Designing a minibinder for a YdeI/OmpD-associated protein

The target is a bacteriocin-protection protein of the YdeI/OmpD-associated family.

Target sequence: MTSEKPISFKNRDEWRNWLESNHNTSLEAWLLFHKKHVSTRALEYSDAVEEGIRFGWIDGKLKRIDDRTHKIRFTPRKPNSLWSEYNRDRAEKLLREGKMTERGLAAVNAAKKNGRWAEAYSMRKPLSIPPDLISALRHNGKAWDNFRQLSKSKKYAFIFWVESAKRDETRRKRIREVASQTSKGEAHEQ

Starting binder: MDDDDIKDLIKIIRILIDIIKKNGGKSEKDQGIIAQLEEIKQAAKDNPDEILVIDKVEQVLFD

The predicted pose of the binder on its target:
Amino acid sequence: MTSEKPISFKNRDEWRNWLESNHNTSLEAWLLFHKKHVSTRALEYSDAVEEGIRFGWIDGKLKRIDDRTHKIRFTPRKPNSLWSEYNRDRAEKLLREGKMTERGLAAVNAAKKNGRWAEAYSMRKPLSIPPDLISALRHNGKAWDNFRQLSKSKKYAFIFWVESAKRDETRRKRIREVASQTSKGEAHEQ
Amino acid sequence: MDDDDIKDLIKIIRILIDIIKKNGGKSEKDQGIIAQLEEIKQAAKDNPDEILVIDKVEQVLFD
Repeated sequence: MTSEKPISFKNRDEWRNWLESNHNTSLEAWLLFHKKHVSTRALEYSDAVEEGIRFGWIDGKLKRIDDRTHKIRFTPRKPNSLWSEYNRDRAEKLLREGKMTERGLAAVNAAKKNGRWAEAYSMRKPLSIPPDLISALRHNGKAWDNFRQLSKSKKYAFIFWVESAKRDETRRKRIREVASQTSKGEAHEQ
Repeated sequence: MDDDDIKDLIKIIRILIDIIKKNGGKSEKDQGIIAQLEEIKQAAKDNPDEILVIDKVEQVLFD
């Protein structure tokens, strides 16, 4: 059986049982998700993520199979992996409920120790424009005025792209590119 | 952003793809990010699930 062959779980309990048996020894599981329909949904994505957190696993790459199905890769969480606010909130609930396995606890403790827990990211929060981006926009012609007039979606996209840079050099390059695009795009595209 | 509006999420994904392409978009990493965002965008159109879409976009951008 290939490592990418998807597994179709009938419900949350089947996925949990698989994790109980395999989470310490397996390197991955590709879970099959079907298009939401009125009455026959099996395992919900959000429930699958919560069970993964209990066992120190994380969801990752999505691959579309067809217009009705896709698969999502689940793997053991690496110690340095980033945490979303969504995953942190779910992990906090699981901690309060006493539902974490030993590996789940170890993943949370590692994240607390290396700073990933405190710096959890979210697209769901109201965005503030980072000060270094503001500074660059103000030093580039019309860029600041144009940026402020962009749609909420466009602002989100630029800010998230800048914030997602891991290295300072990359972040600076992206900030310059945002300033360039906002100066040119608004000046030409009314 | 209102995470209940899948249409806005699809728009944000399209914009992100455009941003990366305009920034050069030729490296293997950039092409991989674009390919993943295209997969997520199509999955969102086929089967709207705001939690999934947000989570996947966050992972592609922050991982």

All structures and outcomes here are computed, and none has been confirmed by experiment.

1. D46F leaves predicted affinity about where it is in the starting design, our first incumbent (the best design so far). In the binder's second helix, D46 forms a salt bridge with the target's R64, lies against D67 and hydrogen bonds to K35 through its backbone. Phenylalanine gives these up and rests against K35 instead. Ring contact with the lysine may offset the lost polar interactions, or those may be worth little. The incumbent stays.

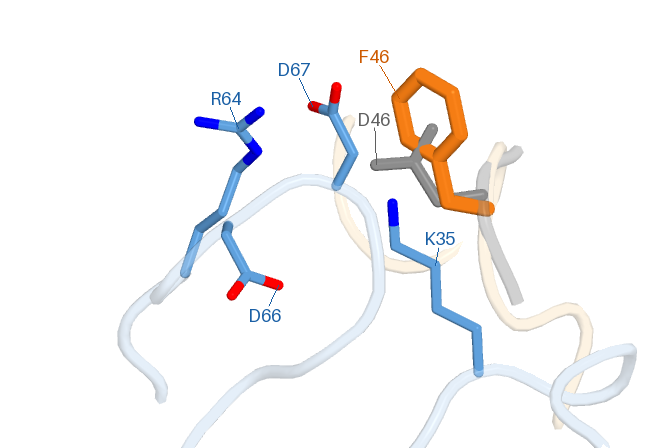
D46F, with the old side chain in gray, the new one in orange and the target's K35, R64, D66 and D67 in blue. Here and below, any dashes link polar atoms that lie close in one sampled model; only those that persist from model to model count as bonds in the text.

2. E58F with D63G gives a better predicted binder. E58, in the third helix, has a salt bridge to the target's R124 and a hydrogen bond to the backbone of M123. Phenylalanine loses both, but stays against Y121 and M123 and reaches F160. At the binder's C-terminus, glycine gives up a backbone hydrogen bond to the target's K166 and only grazes that residue and L82. This variant cannot tell us which mutation helps, and both pass into the new incumbent.

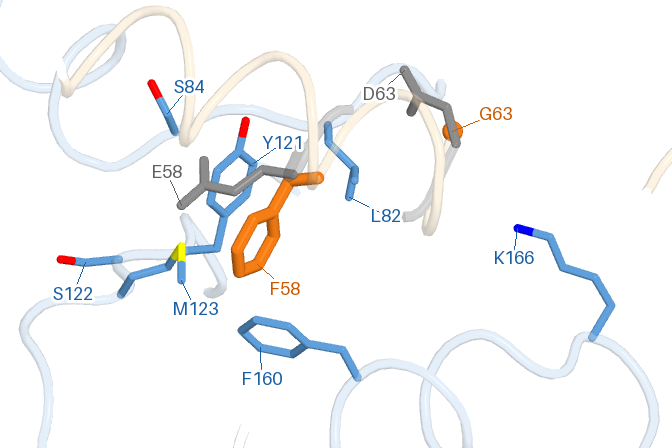
E58F and D63G, shown with target residues including Y121, M123, F160 and K166.

3. L52S is predicted to be tolerated, with no real gain. The leucine, in the third helix, sits against the target's Y45. Serine keeps that contact and adds hydrogen bonds to the target's Y45 and D59. A hydroxyl with partners in reach plausibly makes up for the lost hydrophobic bulk. The mutation is not kept.

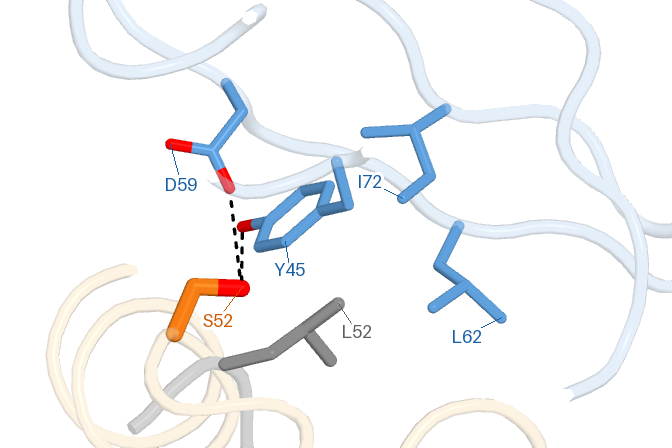
L52S beside the target's Y45, D59, L62 and I72.

4. With I12Q, predicted affinity decreases sharply. From the binder's first helix, I12 lies along a target helix, touching S153, Y156, A157 and F160. Glutamine holds on to S153 and Y156 but loses A157 and F160, and the binder's L61 and F62 also lose contacts. The likely problem is a polar amide on a largely hydrophobic surface, where it gains no hydrogen bond in return. I12 stays.

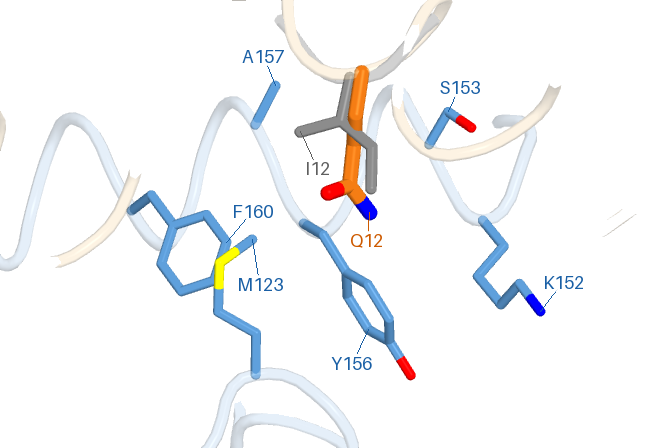
I12Q among target residues including S153, Y156, A157 and F160.

5. Combining I51A and F62L makes a much poorer predicted binder. Both sites are in the third helix. I51 rests on the target's Y86, whereas alanine makes no steady contact. F62 touches the target's L82, E163 and S164, and leucine keeps L82 and S164 but not E163. Each mutation removes hydrophobic surface, so either or both could be responsible, and neither is kept.

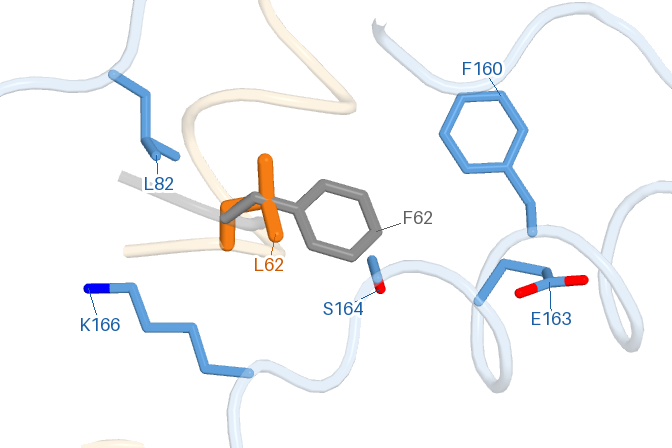
F62L with the target's L82, F160, E163, S164 and K166.

6. I51K on its own is predicted to be severely damaging. Lysine still reaches the target's Y86, but it brings a positive charge close to the target's R90. The binder's D55 also loses a hydrogen bond to the target's Y121. Charge repulsion may contribute, as may trading a compact hydrophobic side chain for a flexible one against the tyrosine ring. The incumbent keeps I51.

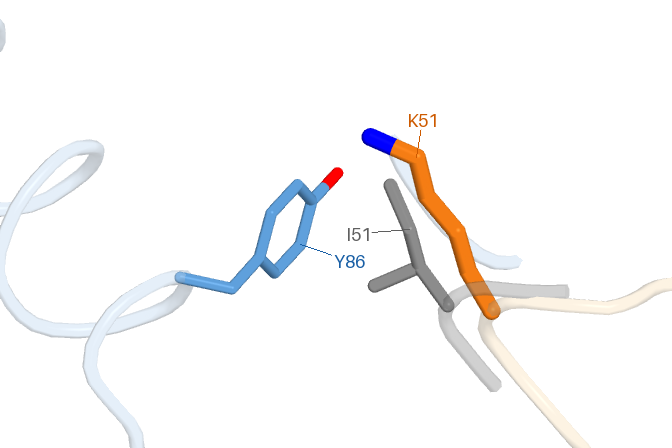
I51K next to the target's Y86.

7. The pair L16V and L52V brings a large decrease in predicted affinity. In the first helix, L16 touches the target's W161, while the shorter valine touches A157 instead. V52 still contacts the target's Y45, as leucine does. Losing the tryptophan contact is one possible cause, and another is that valine, branched at its beta carbon, suits helices less well than leucine. The effects cannot be separated, and both leucines stay.

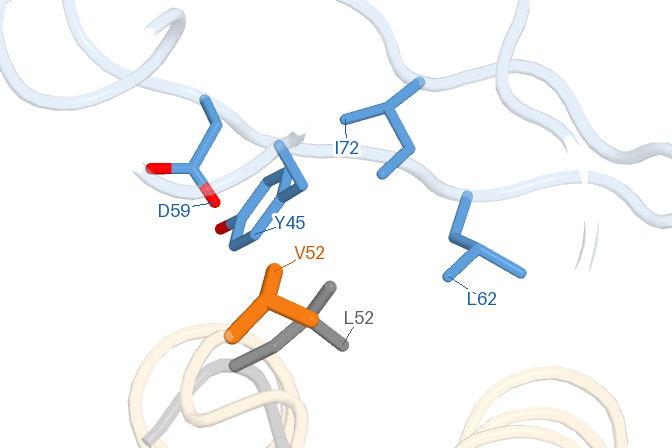
L52V near the target's Y45, D59, L62 and I72.

8. Together, I15L, I19L and K56L make little difference to predicted affinity. The first-helix leucines keep the contacts of the isoleucines they replace: the target's S153, K154 and A157 for position 15, and A157, F158 and W161 for position 19. In the third helix, K56L removes a salt bridge to the target's D59 and a hydrogen bond to the G60 backbone, and leucine lies along the target's strand at G60, K61 and L62. Packing may be standing in for the polar bonds, though opposing effects among the mutations could also cancel. None is carried forward.

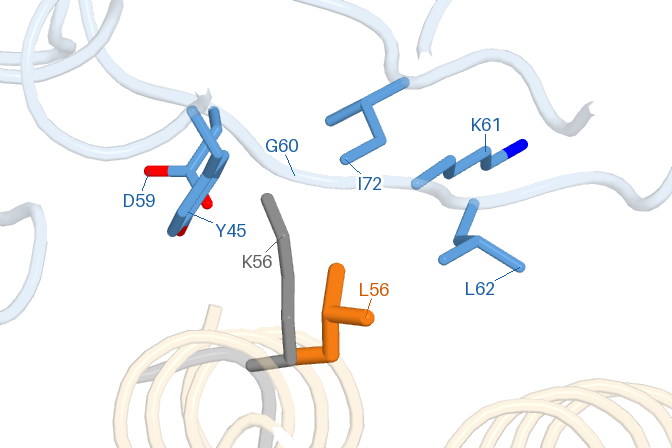
K56L with target residues including D59, G60, K61 and L62.

9. L52A is a poorer predicted binder than the incumbent. Alanine still touches the target's Y45, so the contacts alone do not explain the drop. The serine variant offers a clue: both side chains are small, but only serine can hydrogen bond to the target's Y45 and D59. This site seems to need either leucine's bulk or polar bonds to compensate. L52 stays.

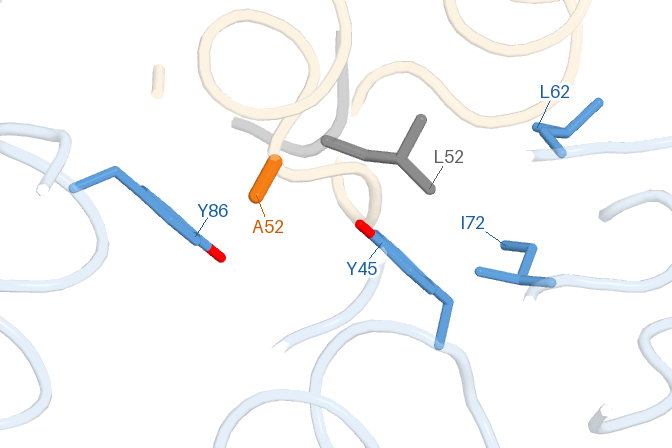
L52A with the target's Y45, L62, I72 and Y86.

10. Predicted affinity increases with F58E, which restores the starting residue. Glutamate gives up the contact with the target's F160, stays against Y121 and M123, and recovers the hydrogen bond to the M123 backbone. That bond may be worth more than the ring's extra packing. This new incumbent differs from the start only by D63G, so the gain in variant 2 can now be assigned to the glycine. Its sparse contacts do not show why it helps.

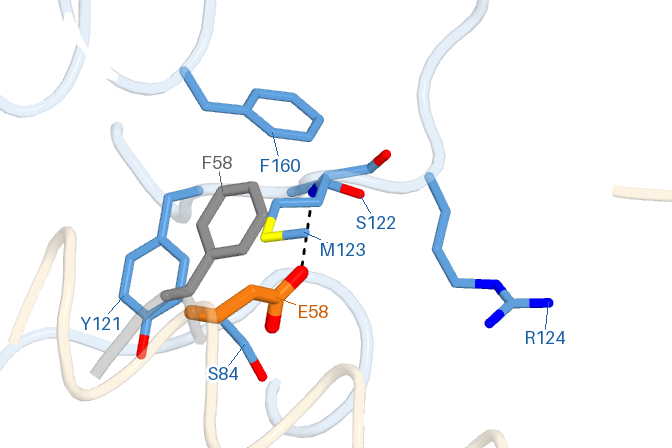
F58E among target residues including Y121, S122, M123, R124 and F160.

11. D3E, I6L and N47G are predicted to be tolerated as a set, without improving on the incumbent. Positions 3 and 6, in the first helix, have no steady target contact before or after. N47, in the loop after the second helix, hydrogen bonds to the backbone of the target's H34 and K36 and rests on K35. Glycine loses those bonds and only brushes this loop, but the binder's neighboring D46 gains a salt bridge with the target's K35, which may compensate. The set is not kept.

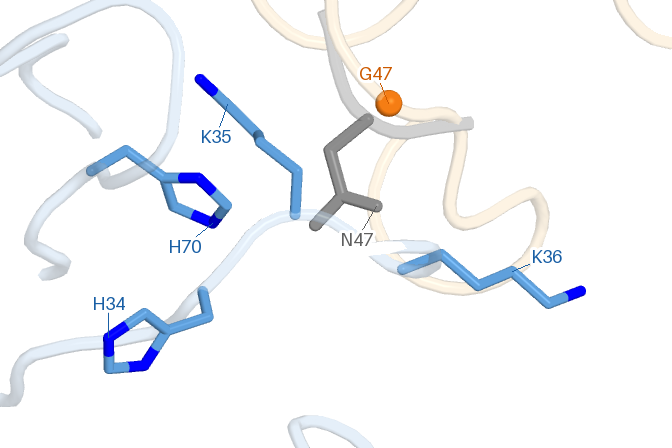
N47G beside the target's H34, K35, K36 and H70.

12. N47G alone also leaves predicted affinity essentially unchanged. The asparagine's hydrogen bonds again disappear, and the binder's D46 again pairs with the target's K35, while the binder's D55 loses a salt bridge to the target's R90. The asparagine therefore looks dispensable, perhaps because its neighbor can engage the same loop. The incumbent is unchanged.

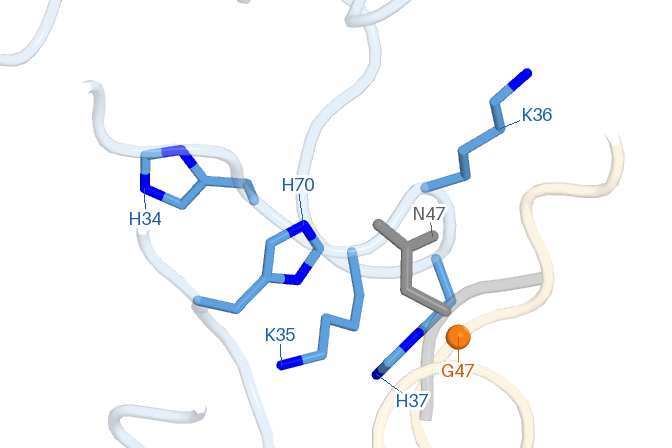
N47G with the target's H34, K35, K36, H37 and H70.

13. I51K, now made on the incumbent with E58 restored, again decreases predicted affinity, though less steeply than before. Here isoleucine touches the target's Y45, S46 and Y86, and lysine retains only Y86. The binder's D55 also loses its hydrogen bond to the target's Y45. No close approach to the target's R90 appears this time, so a poorer fit against the tyrosine surface explains both lysine variants better than repulsion alone. I51 stays.

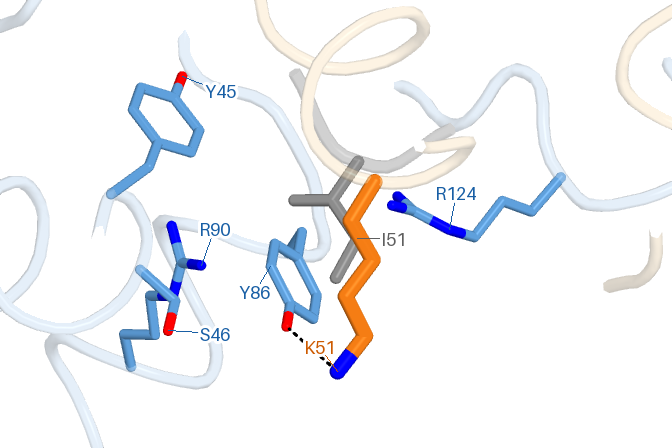
I51K with the target's Y45, S46, Y86, R90 and R124.

14. The combination of E58Q, Q59H and F62L is predicted to be highly damaging. The binder shifts on the target, and all three third-helix positions change partners. Position 58 leaves the target's Y121 and M123 for L82, F160 and S164. Position 59 trades hydrogen bonds with the target's D59 for one with R73. Position 62 loses the target's Y121, M123, E163 and S164 and touches K166 instead. The original residues probably help set the binder's position together. F62L has now appeared in two much poorer predicted binders, but never alone, so it is only a suspect. None of these mutations is kept.

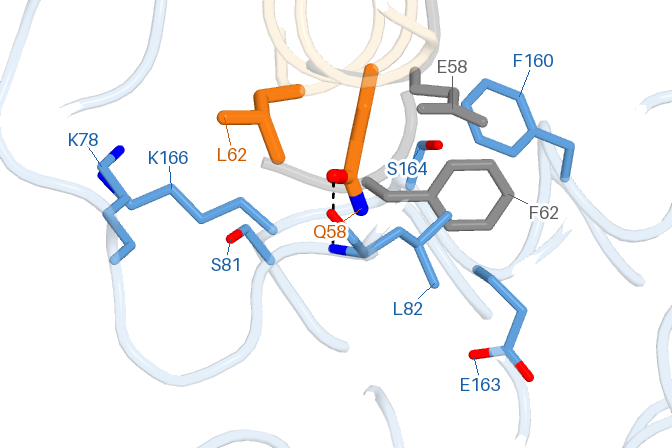
E58Q and F62L among target residues including L82, F160, S164 and K166.

15. I19L, I20F and N47G together increase predicted affinity. In the first helix, L19 keeps the target's F158 and W161 but loses A157. I20 hardly reaches the target's W161, whereas phenylalanine packs against it. G47 again gives up the asparagine's hydrogen bonds, and the binder's Q36 gains one to the backbone of the target's L62. Since N47G alone is neutral and I19L is part of an earlier neutral set, the new aromatic contact is an attractive explanation, but no variant isolates I20F. All three enter the new incumbent.

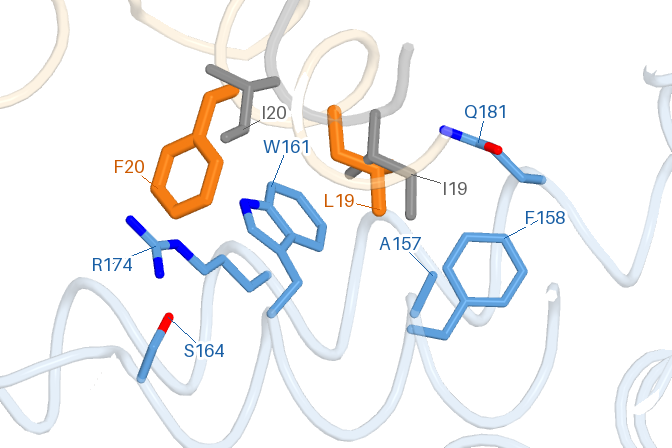
I19L and I20F with target residues including A157, F158 and W161.

16. A43V has no appreciable effect on predicted affinity. The alanine, in the second helix, touches the target's L62, and valine extends that contact to R64 and H70. Meanwhile the binder's L52 loses its own contact with the target's L62, so the larger side chain may just redistribute the packing. The incumbent stays.

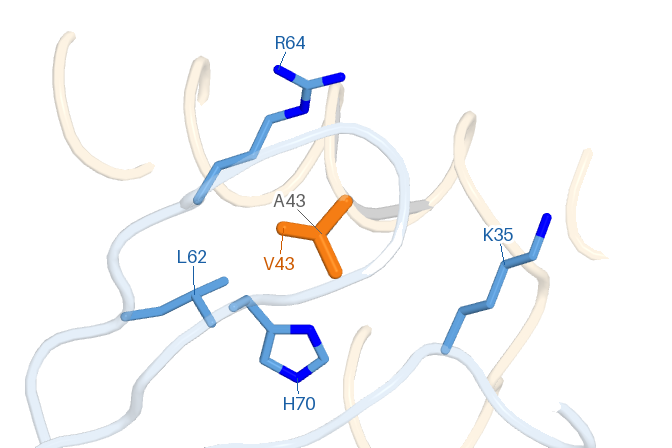
A43V with the target's K35, L62, R64 and H70.

The best design overall is variant 15, which carries I19L, I20F, N47G and D63G. It is a much better predicted binder than the starting design, and its interface is modelled with confidence.

Final binder: MDDDDIKDLIKIIRILIDLFKKNGGKSEKDQGIIAQLEEIKQAAKDGPDEILVIDKVEQVLFG

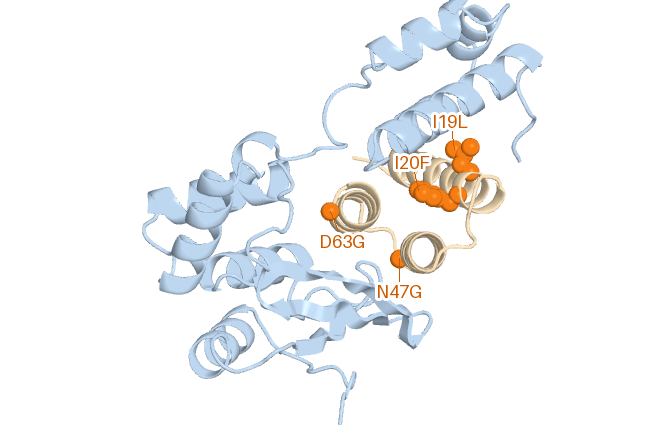
The final complex, with the target in pale blue, the binder in pale orange and the side chains that differ from the start as orange spheres.

The predictions favor hydrophobic side chains from the binder's first helix against the target's Y156, A157, F158, F160 and W161. I12 has the most direct support, with I15, L16, L19 and F20 completing that face. In the third helix, they favor isoleucine at 51 against the target's Y86, and leucine at 52 against Y45, where a hydrogen-bonding serine also serves. Glutamate is preferred to phenylalanine at 58, by the target's M123 and R124, and glycine to aspartate at 63. The binder's D55, K56 and Q59 supply polar bonds around the target's Y45, R90, R124 and D59, though none is tested alone. Binder positions 43, 46 and 47 look more permissive.

The predictions argue against glutamine at binder position 12, lysine at 51 and alanine at 52. They also suggest caution about shortening L16 or F62, or changing E58 and Q59 together, although that evidence comes only from combined mutations.